# Reading a Binder Interface on RuvC, Change by Change

## The target and its site

The target is RuvC, the crossover junction endodeoxyribonuclease, here from the Microgenomates group. Enzymes of this family cut the four-way DNA junctions that form during recombination.

Target sequence: MTRVLSIDPGTHRIGWGVVDGTSSRCNLVGYGCIEFPKGTEKSQYLLKLQAEIESLIFKYHPNKIGIEALFVQKNLKTVTSVAEARGVILYTFAKHDLVWTELSPNTIKSVVAGAGNAGKNEVQRMVGLLLHIDTKKLLDDTTDALAIALAVQAIKL

The site is a mostly nonpolar surface with polar edges. One target helix offers N106, T107, S110 and V111, and ends near G114. A second offers M126, L129 and L130. Beside them lie the edge around S23, S24, R25 and C26, the helix residues L150, Q153 and A154, and the tail I155, K156 and L157.

The binder is an 84-residue minibinder, and it is our first baseline.

Starting binder sequence: MTVREKLRQKLMNSFRAMASDGVMPDAPAEEQAEDPHNQLIARFHAIGLGIDPDDPENARFILSVLREVLADYVPERDARQARQ

Predicted structure:
Amino acid sequence: MTRVLSIDPGTHRIGWGVVDGTSSRCNLVGYGCIEFPKGTEKSQYLLKLQAEIESLIFKYHPNKIGIEALFVQKNLKTVTSVAEARGVILYTFAKHDLVWTELSPNTIKSVVAGAGNAGKNEVQRMVGLLLHIDTKKLLDDTTDALAIALAVQAIKL
Amino acid sequence: MTVREKLRQKLMNSFRAMASDGVMPDAPAEEQAEDPHNQLIARFHAIGLGIDPDDPENARFILSVLREVLADYVPERDARQARQ
């Protein structure tokens, strides 16, 4: 049994998921989203983010961590904000002696949805089928985090 | 294309994308068919294709395509390293 905690860092919301896996299935354990009000001071945001990630580690006791790899594509301001959040998240995992896997968006989509260019609806459908849940009621950030967790369960390290 | 040929092509494309990202399962030999990661890969792809994930023939088909992709894979990185 392997328990993956996964993180999808965004600008205002950070999706997370916890998925248990065996050779035959994956089971949903938990999911959520860490949200910060617009205008939250950066020092307050980073401190609170660290505390929230630490709370997830203590609550779920994961053996593996998954996080989406950061690729610079178009918007440097968005990438900078995401990189700052990623830095705090990875520091917190390192502080707790947790090892993480970074996955590209294309790998996550290929593993979970069978195509590296899969659309958001295709990924949502597969997350729902693989975890036996209704993803229409979930935030996109949460669904994306669950997809990361599923991909980590299927890939050899 | 036939239905079977379409399924094979979708699998080929998926596994090639994983290979180019450097995250590939080991090539499944017969004794490696029980590997948990290979079984999860086969299960995920069967569900995505709409075929029975519990049918061992479907798992065998999917893993044979994976083996085919891995046997043909010669990363351009490795070819460049061999020239250097």

Its helix 1 lies along the 106–114 stretch, while helix 3 crosses the second helix, the serine edge and the tail. All structures and effects here are computed, the effects from interface scores; none is measured in an experiment.

## Q to N at position 39

Indicate whether changing Q to N at position 39, in binder helix 3, raises, lowers or preserves binding to the target.

Prediction: Lowers it. In the baseline, Q39 only grazes the target's S23. The variant settles into no clear modelled position, so we cannot read its new contacts. N is shorter than Q and may reach S23 less well, but so light a contact hardly explains the loss. The baseline stays.

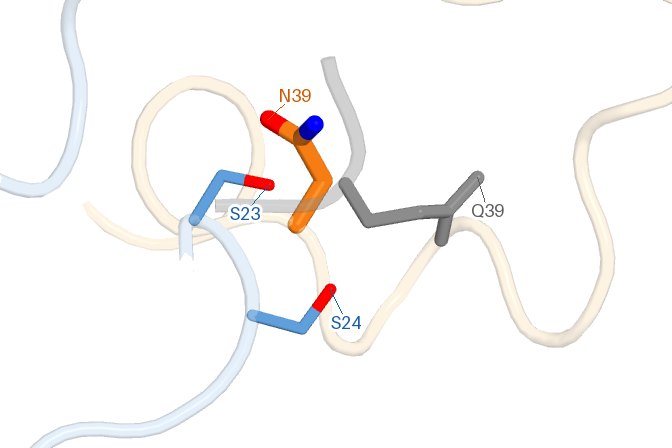
Q to N at position 39, with the old side chain in gray, the new one in orange and the target's S23 and S24 in blue. Dashes in these pictures mark polar contacts in a single prediction; only those that persist from model to model count as bonds in the text.

## M to E at position 18

If we change M to E at position 18, in helix 1, do we lose affinity?

Prediction: Yes, affinity falls. M18 rests against the target's S110 and V111, and the model finds no dependable placement for E18. A likely reason is charge: E brings a negative one to a spot where M offers V111 a nonpolar partner. The baseline stays.

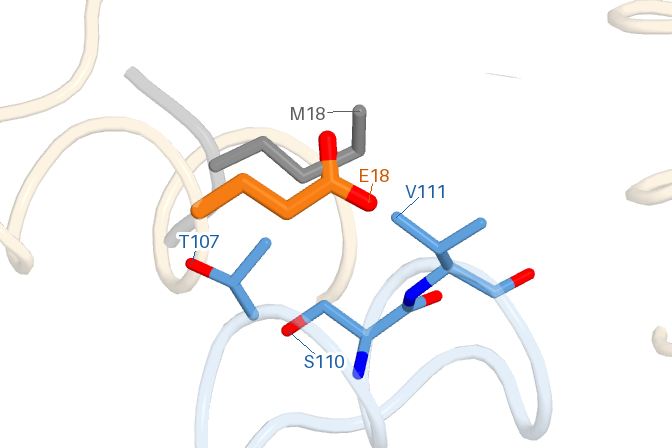
M to E at position 18, laid onto the earlier design's pose, near the target's T107, S110 and V111.

## L to S at position 11, S to A at positions 20 and 64

Will the target be bound less tightly after L11 becomes S and both S20 and S64 become A?

Prediction: Yes, far less tightly. Yet none of the three, two in helix 1 and one in helix 4, has a steady target contact in the baseline, and the variant's pose is too uncertain to show new ones. The contacts don't explain this result, and the changes can't be told apart. The baseline stays.

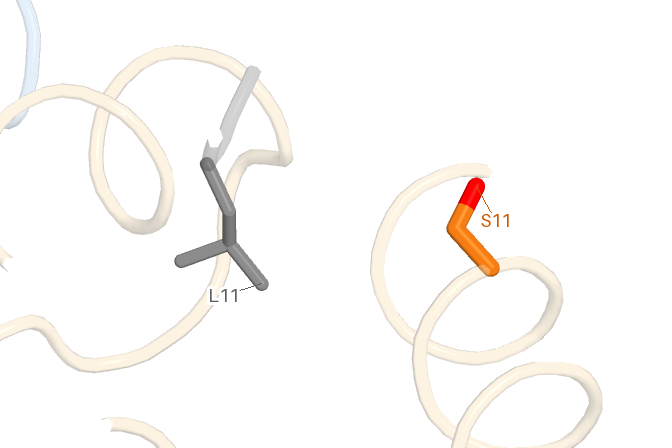
L to S at position 11, laid onto the earlier design's pose, with no target residue close enough to be drawn.

## I to A at position 47

Does the variant with I changed to A at position 47, in helix 3, lose affinity for the target?

Prediction: Yes, affinity is lost. I47 sits against the target's M126, L129 and L130, all nonpolar. A47 has no reliable modelled pose, but A is much smaller, so it probably fills this greasy patch less well. The baseline stays.

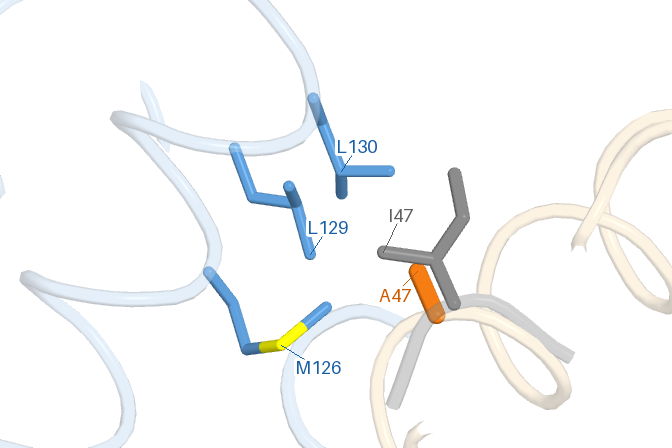
I to A at position 47, beside the target's M126, L129 and L130.

## R to L at position 43

Indicate whether changing R to L at position 43, in helix 3, raises, lowers or preserves binding to the target.

Prediction: Lowers it, by a wide margin. The R43 side chain hydrogen-bonds to the backbone of the target's S24. The variant's position is unresolved, but an L side chain cannot make a hydrogen bond, which probably costs the design here. The baseline stays.

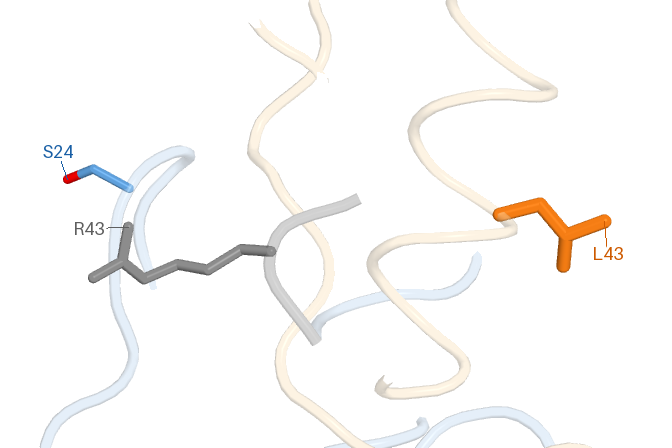
R to L at position 43, laid onto the earlier design's pose, near the target's S24.

## L to A at position 40

If we change L to A at position 40, in helix 3, do we lose affinity?

Prediction: Yes, affinity falls sharply. L40 touches five target residues: S23, R25, C26, Q153 and A154. No trustworthy pose emerges for A40. The likely reason is size, since A has far less nonpolar surface to cover that pocket. The baseline stays.

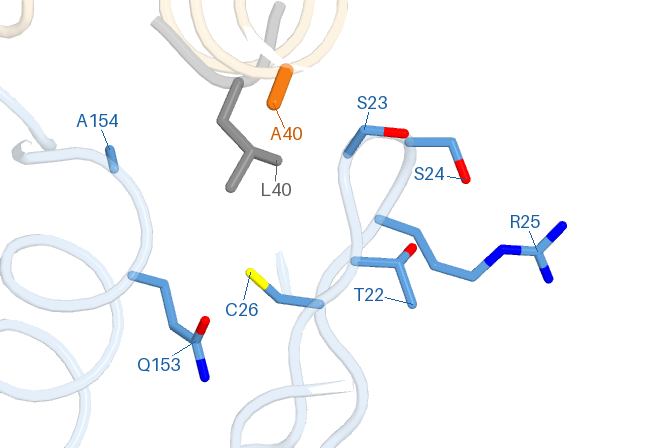
L to A at position 40, laid onto the earlier design's pose, near the target's S23, R25, C26, Q153 and A154.

## H to M at position 37

Will the target be bound less tightly after H becomes M at position 37, in helix 3?

Prediction: No, much more tightly. H37 touches the target's A154, I155 and K156; M37 keeps the last two. Elsewhere, K10 now meets G114, N13 hydrogen-bonds to the backbone of G114, and S14 meets V111, while V23 leaves T107 and L40 leaves R25. The gain may owe something to these helix 1 contacts, as position 37 itself gains none. M37 is carried forward in the new baseline.

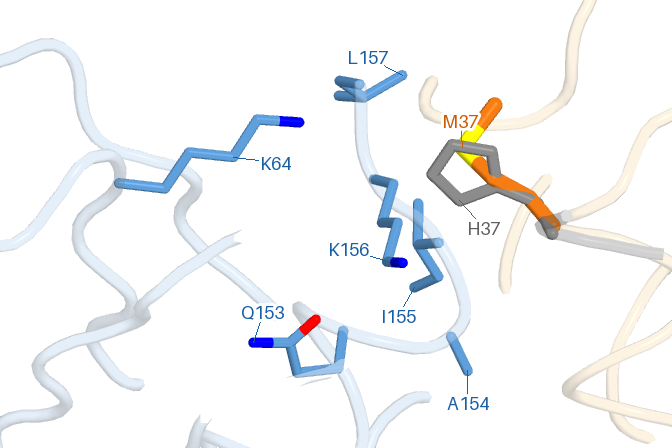
H to M at position 37, near the target's A154, I155 and K156.

## A to E at position 17, P to K at position 36, I to N at position 41

Does the variant with E17, K36 and N41 lose affinity for the target?

Prediction: Yes, affinity is lost. E17 keeps A17's contacts with N106 and T107, including its backbone hydrogen bond to T107, and adds S110. K36 still meets S23, as P36 does. N41, however, only brushes V111 and A154, where I41 packs firmly against A154. P25 gains K156, and H45 loses its hydrogen bond to the backbone of S110. Polar N may suit A154 poorly, but the three changes come together. The M37 baseline stays.

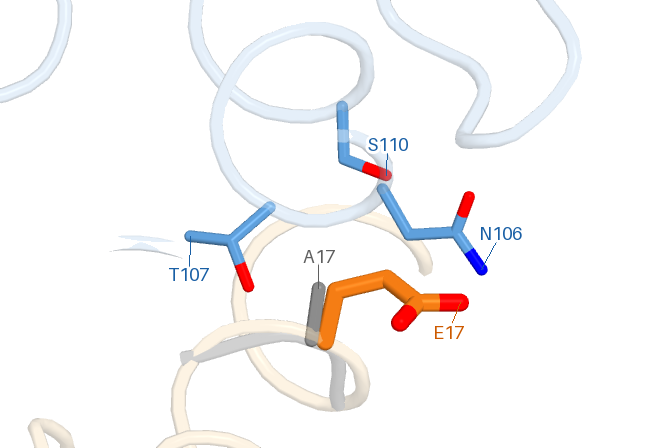
A to E at position 17, near the target's N106, T107 and S110.

## N to H at position 13, M to F at position 37, R to N at position 43

Indicate whether making these three changes together raises, lowers or preserves binding to the target.

Prediction: Lowers it. F37 covers A154 as well as M37's I155 and K156. But H13 only skims S110 and G114, without N13's hydrogen bond to the G114 backbone, and N43 has no steady contact where R43 holds S24. K10 gains a hydrogen bond to the backbone of A113; S14 loses V111 and M18 loses I155. The lost hydrogen bonds probably outweigh the added aromatic contact, though no single change can be blamed. The baseline stays.

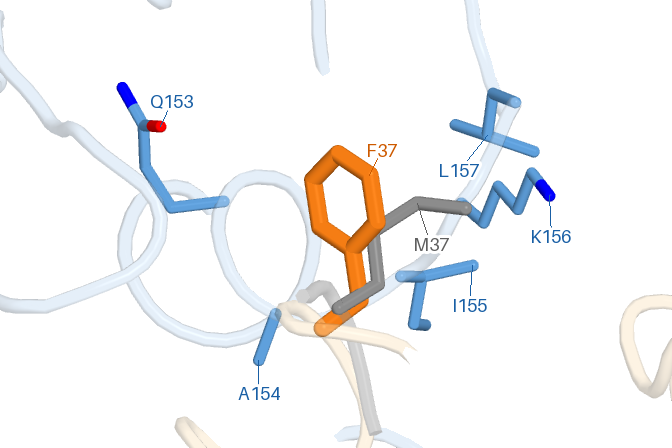
M to F at position 37, near the target's A154, I155 and K156.

## Q to L at position 81

If we change Q to L at position 81, in helix 4, do we lose affinity?

Prediction: No, affinity is kept. Neither Q81 nor L81 has a steady target contact, which probably explains the small effect. The one recorded difference is that V23 no longer meets L157. The baseline stays, with Q81.

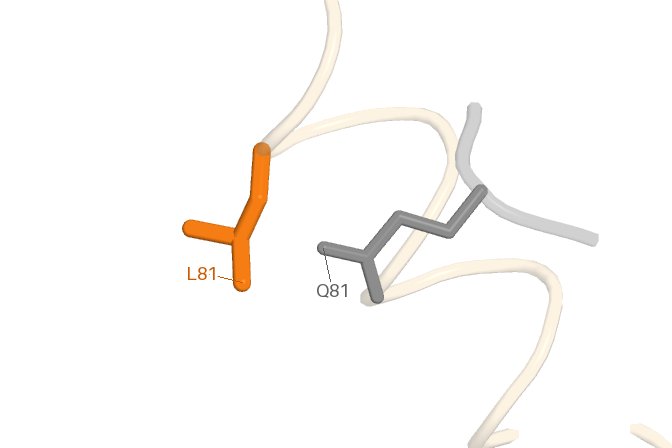
Q to L at position 81, with the old binder laid onto the new pose and no target residue close enough to be drawn.

## P to A at position 36, M to H at position 37, Q to L at position 81

Will the target be bound less tightly after these three changes?

Prediction: No, more tightly. A36 keeps P36's contact with S23, H37 regains A154 beside I155 and K156, and L81 still touches nothing on the target. L81 alone leaves the prediction unchanged, so the gain probably involves A36, H37 or the combination; the contacts don't say which. All three changes are carried forward in the new baseline.

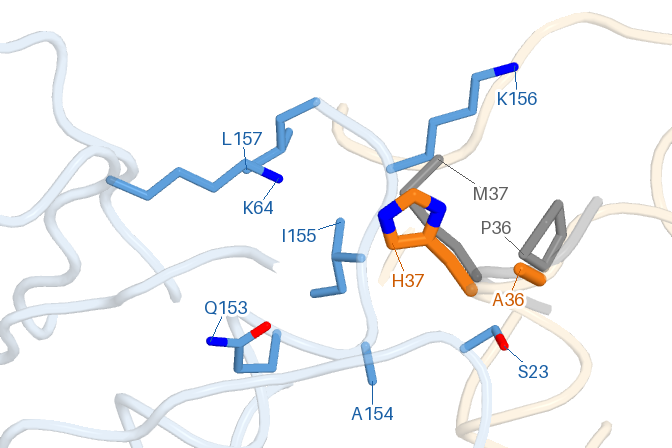
P to A at position 36 and M to H at position 37, near the target's S23, A154, I155 and K156.

## D to P at position 35, R to V at position 43, D to I at position 54

Does the variant with P35, V43 and I54 lose affinity for the target?

Prediction: Yes, affinity is lost. D35 forms a salt bridge with the target's K156, and P35 has no steady contact. V43 lightly touches S24 without R43's hydrogen bond. Position 54 faces no target residue before or after. L40 gains S23, R25 and Q153, but H37 loses A154 and I155, and H45 loses V111. Losing a charge pair and a hydrogen bond is the likely cost, shared among changes we can't separate. The baseline stays.

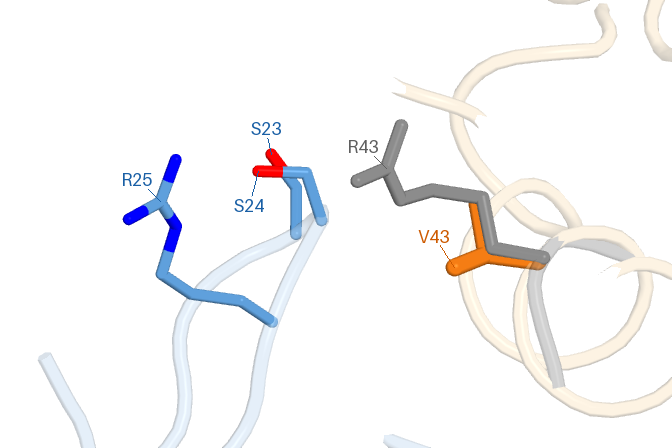
R to V at position 43, near the target's S23, S24 and R25.

## D to E at position 21

Indicate whether changing D to E at position 21, in helix 1, raises, lowers or preserves binding to the target.

Prediction: Preserves it. Like D21, E21 hydrogen-bonds to the backbone of S104 and to S104 and T107. It also meets L103, while A17 loses N106 and V23 loses L103. Both side chains are acidic, which probably lets either do the job. The baseline stays.

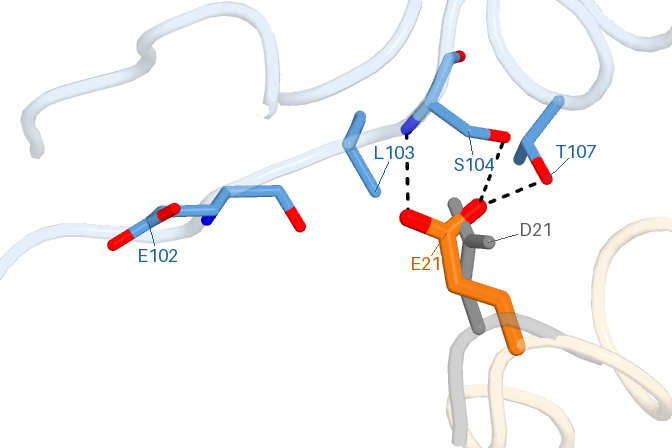
D to E at position 21, near the target's L103, S104 and T107.

## S to W at position 14

If we change S to W at position 14, in helix 1, do we lose affinity?

Prediction: Yes, affinity falls sharply. S14 hydrogen-bonds to the backbone of S110 and touches V111. W14 touches S110, V111 and I155, but that hydrogen bond is gone. So are N13's to the G114 backbone, A17's backbone bond to T107 and A17's contact with N106. H45 gains G114 and a hydrogen bond to the V111 backbone. W is probably too bulky here, adding contact at the expense of its neighbors. The baseline stays.

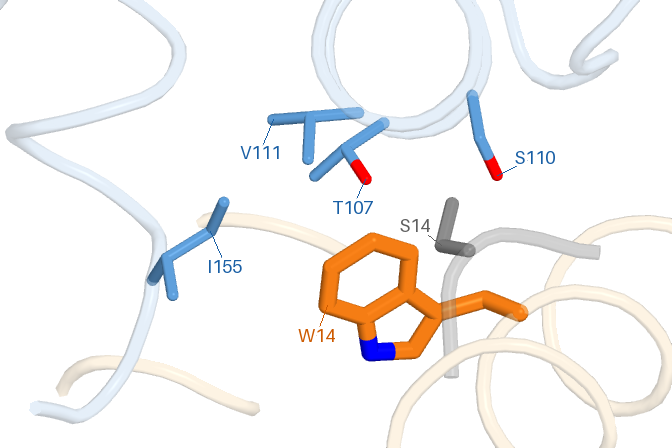
S to W at position 14, near the target's S110, V111 and I155.

## S to P at position 14, L to I at position 40, I to A at position 41

Will the target be bound less tightly after these three changes?

Prediction: Yes, far less tightly. P14 touches S110 and V111 but lacks S14's hydrogen bond. I40 keeps A154 and trades S24 for S23. A41 only skims A154. E31 gains a salt bridge with K156, D35 also touches K156, and H45 swaps its hydrogen bond from the S110 backbone to that of V111, while D21 loses its packing on S104. The lost bond and smaller A41 may both matter, but nothing here separates them. The baseline stays.

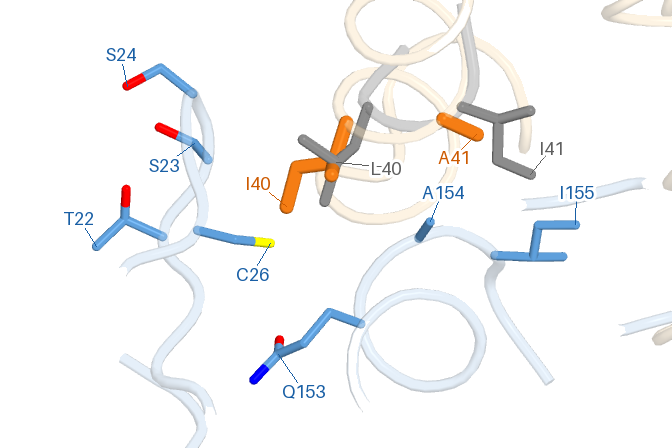
L to I at position 40 and I to A at position 41, near the target's S23, S24 and A154.

## I to L at position 41

Does the variant with I changed to L at position 41, in helix 3, lose affinity for the target?

Prediction: No, affinity is preserved. L41 keeps A154 and adds V111. D35 also touches K156, and L40 gains S23 and R25 but loses A154. I and L are similar in size and both nonpolar, which probably explains the even result. The baseline stays.

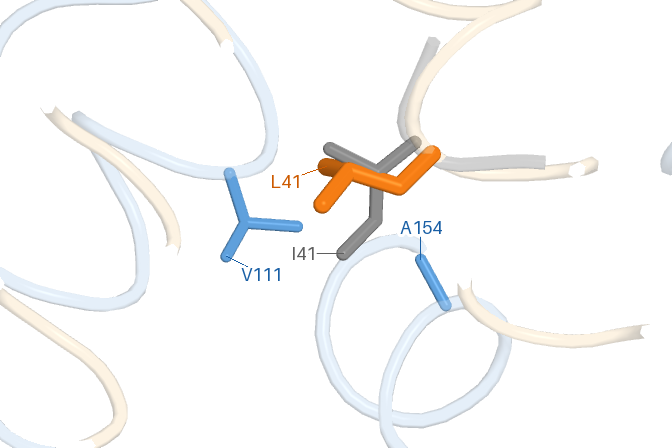
I to L at position 41, near the target's V111 and A154.

## The best design

The best design is the one carrying A36, H37 and L81. Position 37 has gone from H to M and back, so only A36 and L81 differ from the starting binder. It is predicted to bind far better than that start.

Final binder sequence: MTVREKLRQKLMNSFRAMASDGVMPDAPAEEQAEDAHNQLIARFHAIGLGIDPDDPENARFILSVLREVLADYVPERDARLARQ

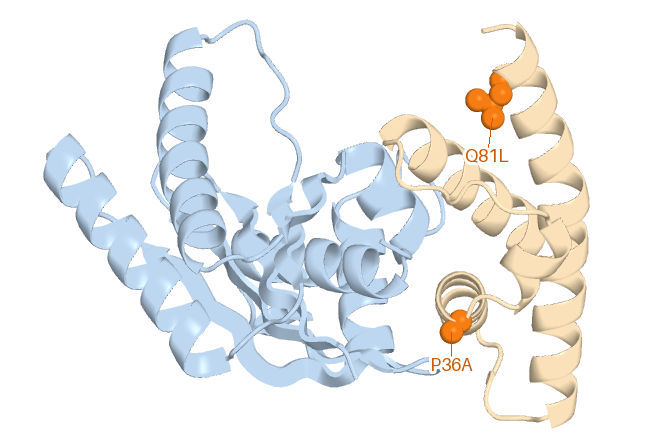
The whole final complex, with the target in pale blue, the binder in pale orange and the side chains that differ from the start as orange spheres.

## What this target wants from a binder

The predictions favor a nonpolar core in helix 3. L40 covers the pocket near A154, and I47 covers L129 and L130; cutting either to A is costly. Position 41 accepts I or L, while N and A appear only in losing combinations. In helix 1, M18 suits V111 better than a charged E does.

Around that core, the predictions favor well-placed polar groups. R43 should keep its hydrogen bond to the S24 backbone: L alone is far worse, and N and V fall within weaker combinations. Position 21 wants an acid, D or E, facing S104 and T107. Position 14 favors a small S over a bulky W; P is tested only in company. D35 pairs sensibly with K156, though its loss is never tested alone.

Other lessons stay open. Position 37 works as H or M, depending on the rest of the design, and F is seen only in a losing combination. A36 belongs to the best design but is never isolated. Position 81 tolerates Q or L. Q39 is favored over N, for reasons its faint contact doesn't settle. And positions 11, 20 and 64 warn us that residues without target contacts aren't automatically free to change.

What to avoid, then, is charge against V111, shrinking the nonpolar core, and adding bulk where it disturbs neighboring hydrogen bonds.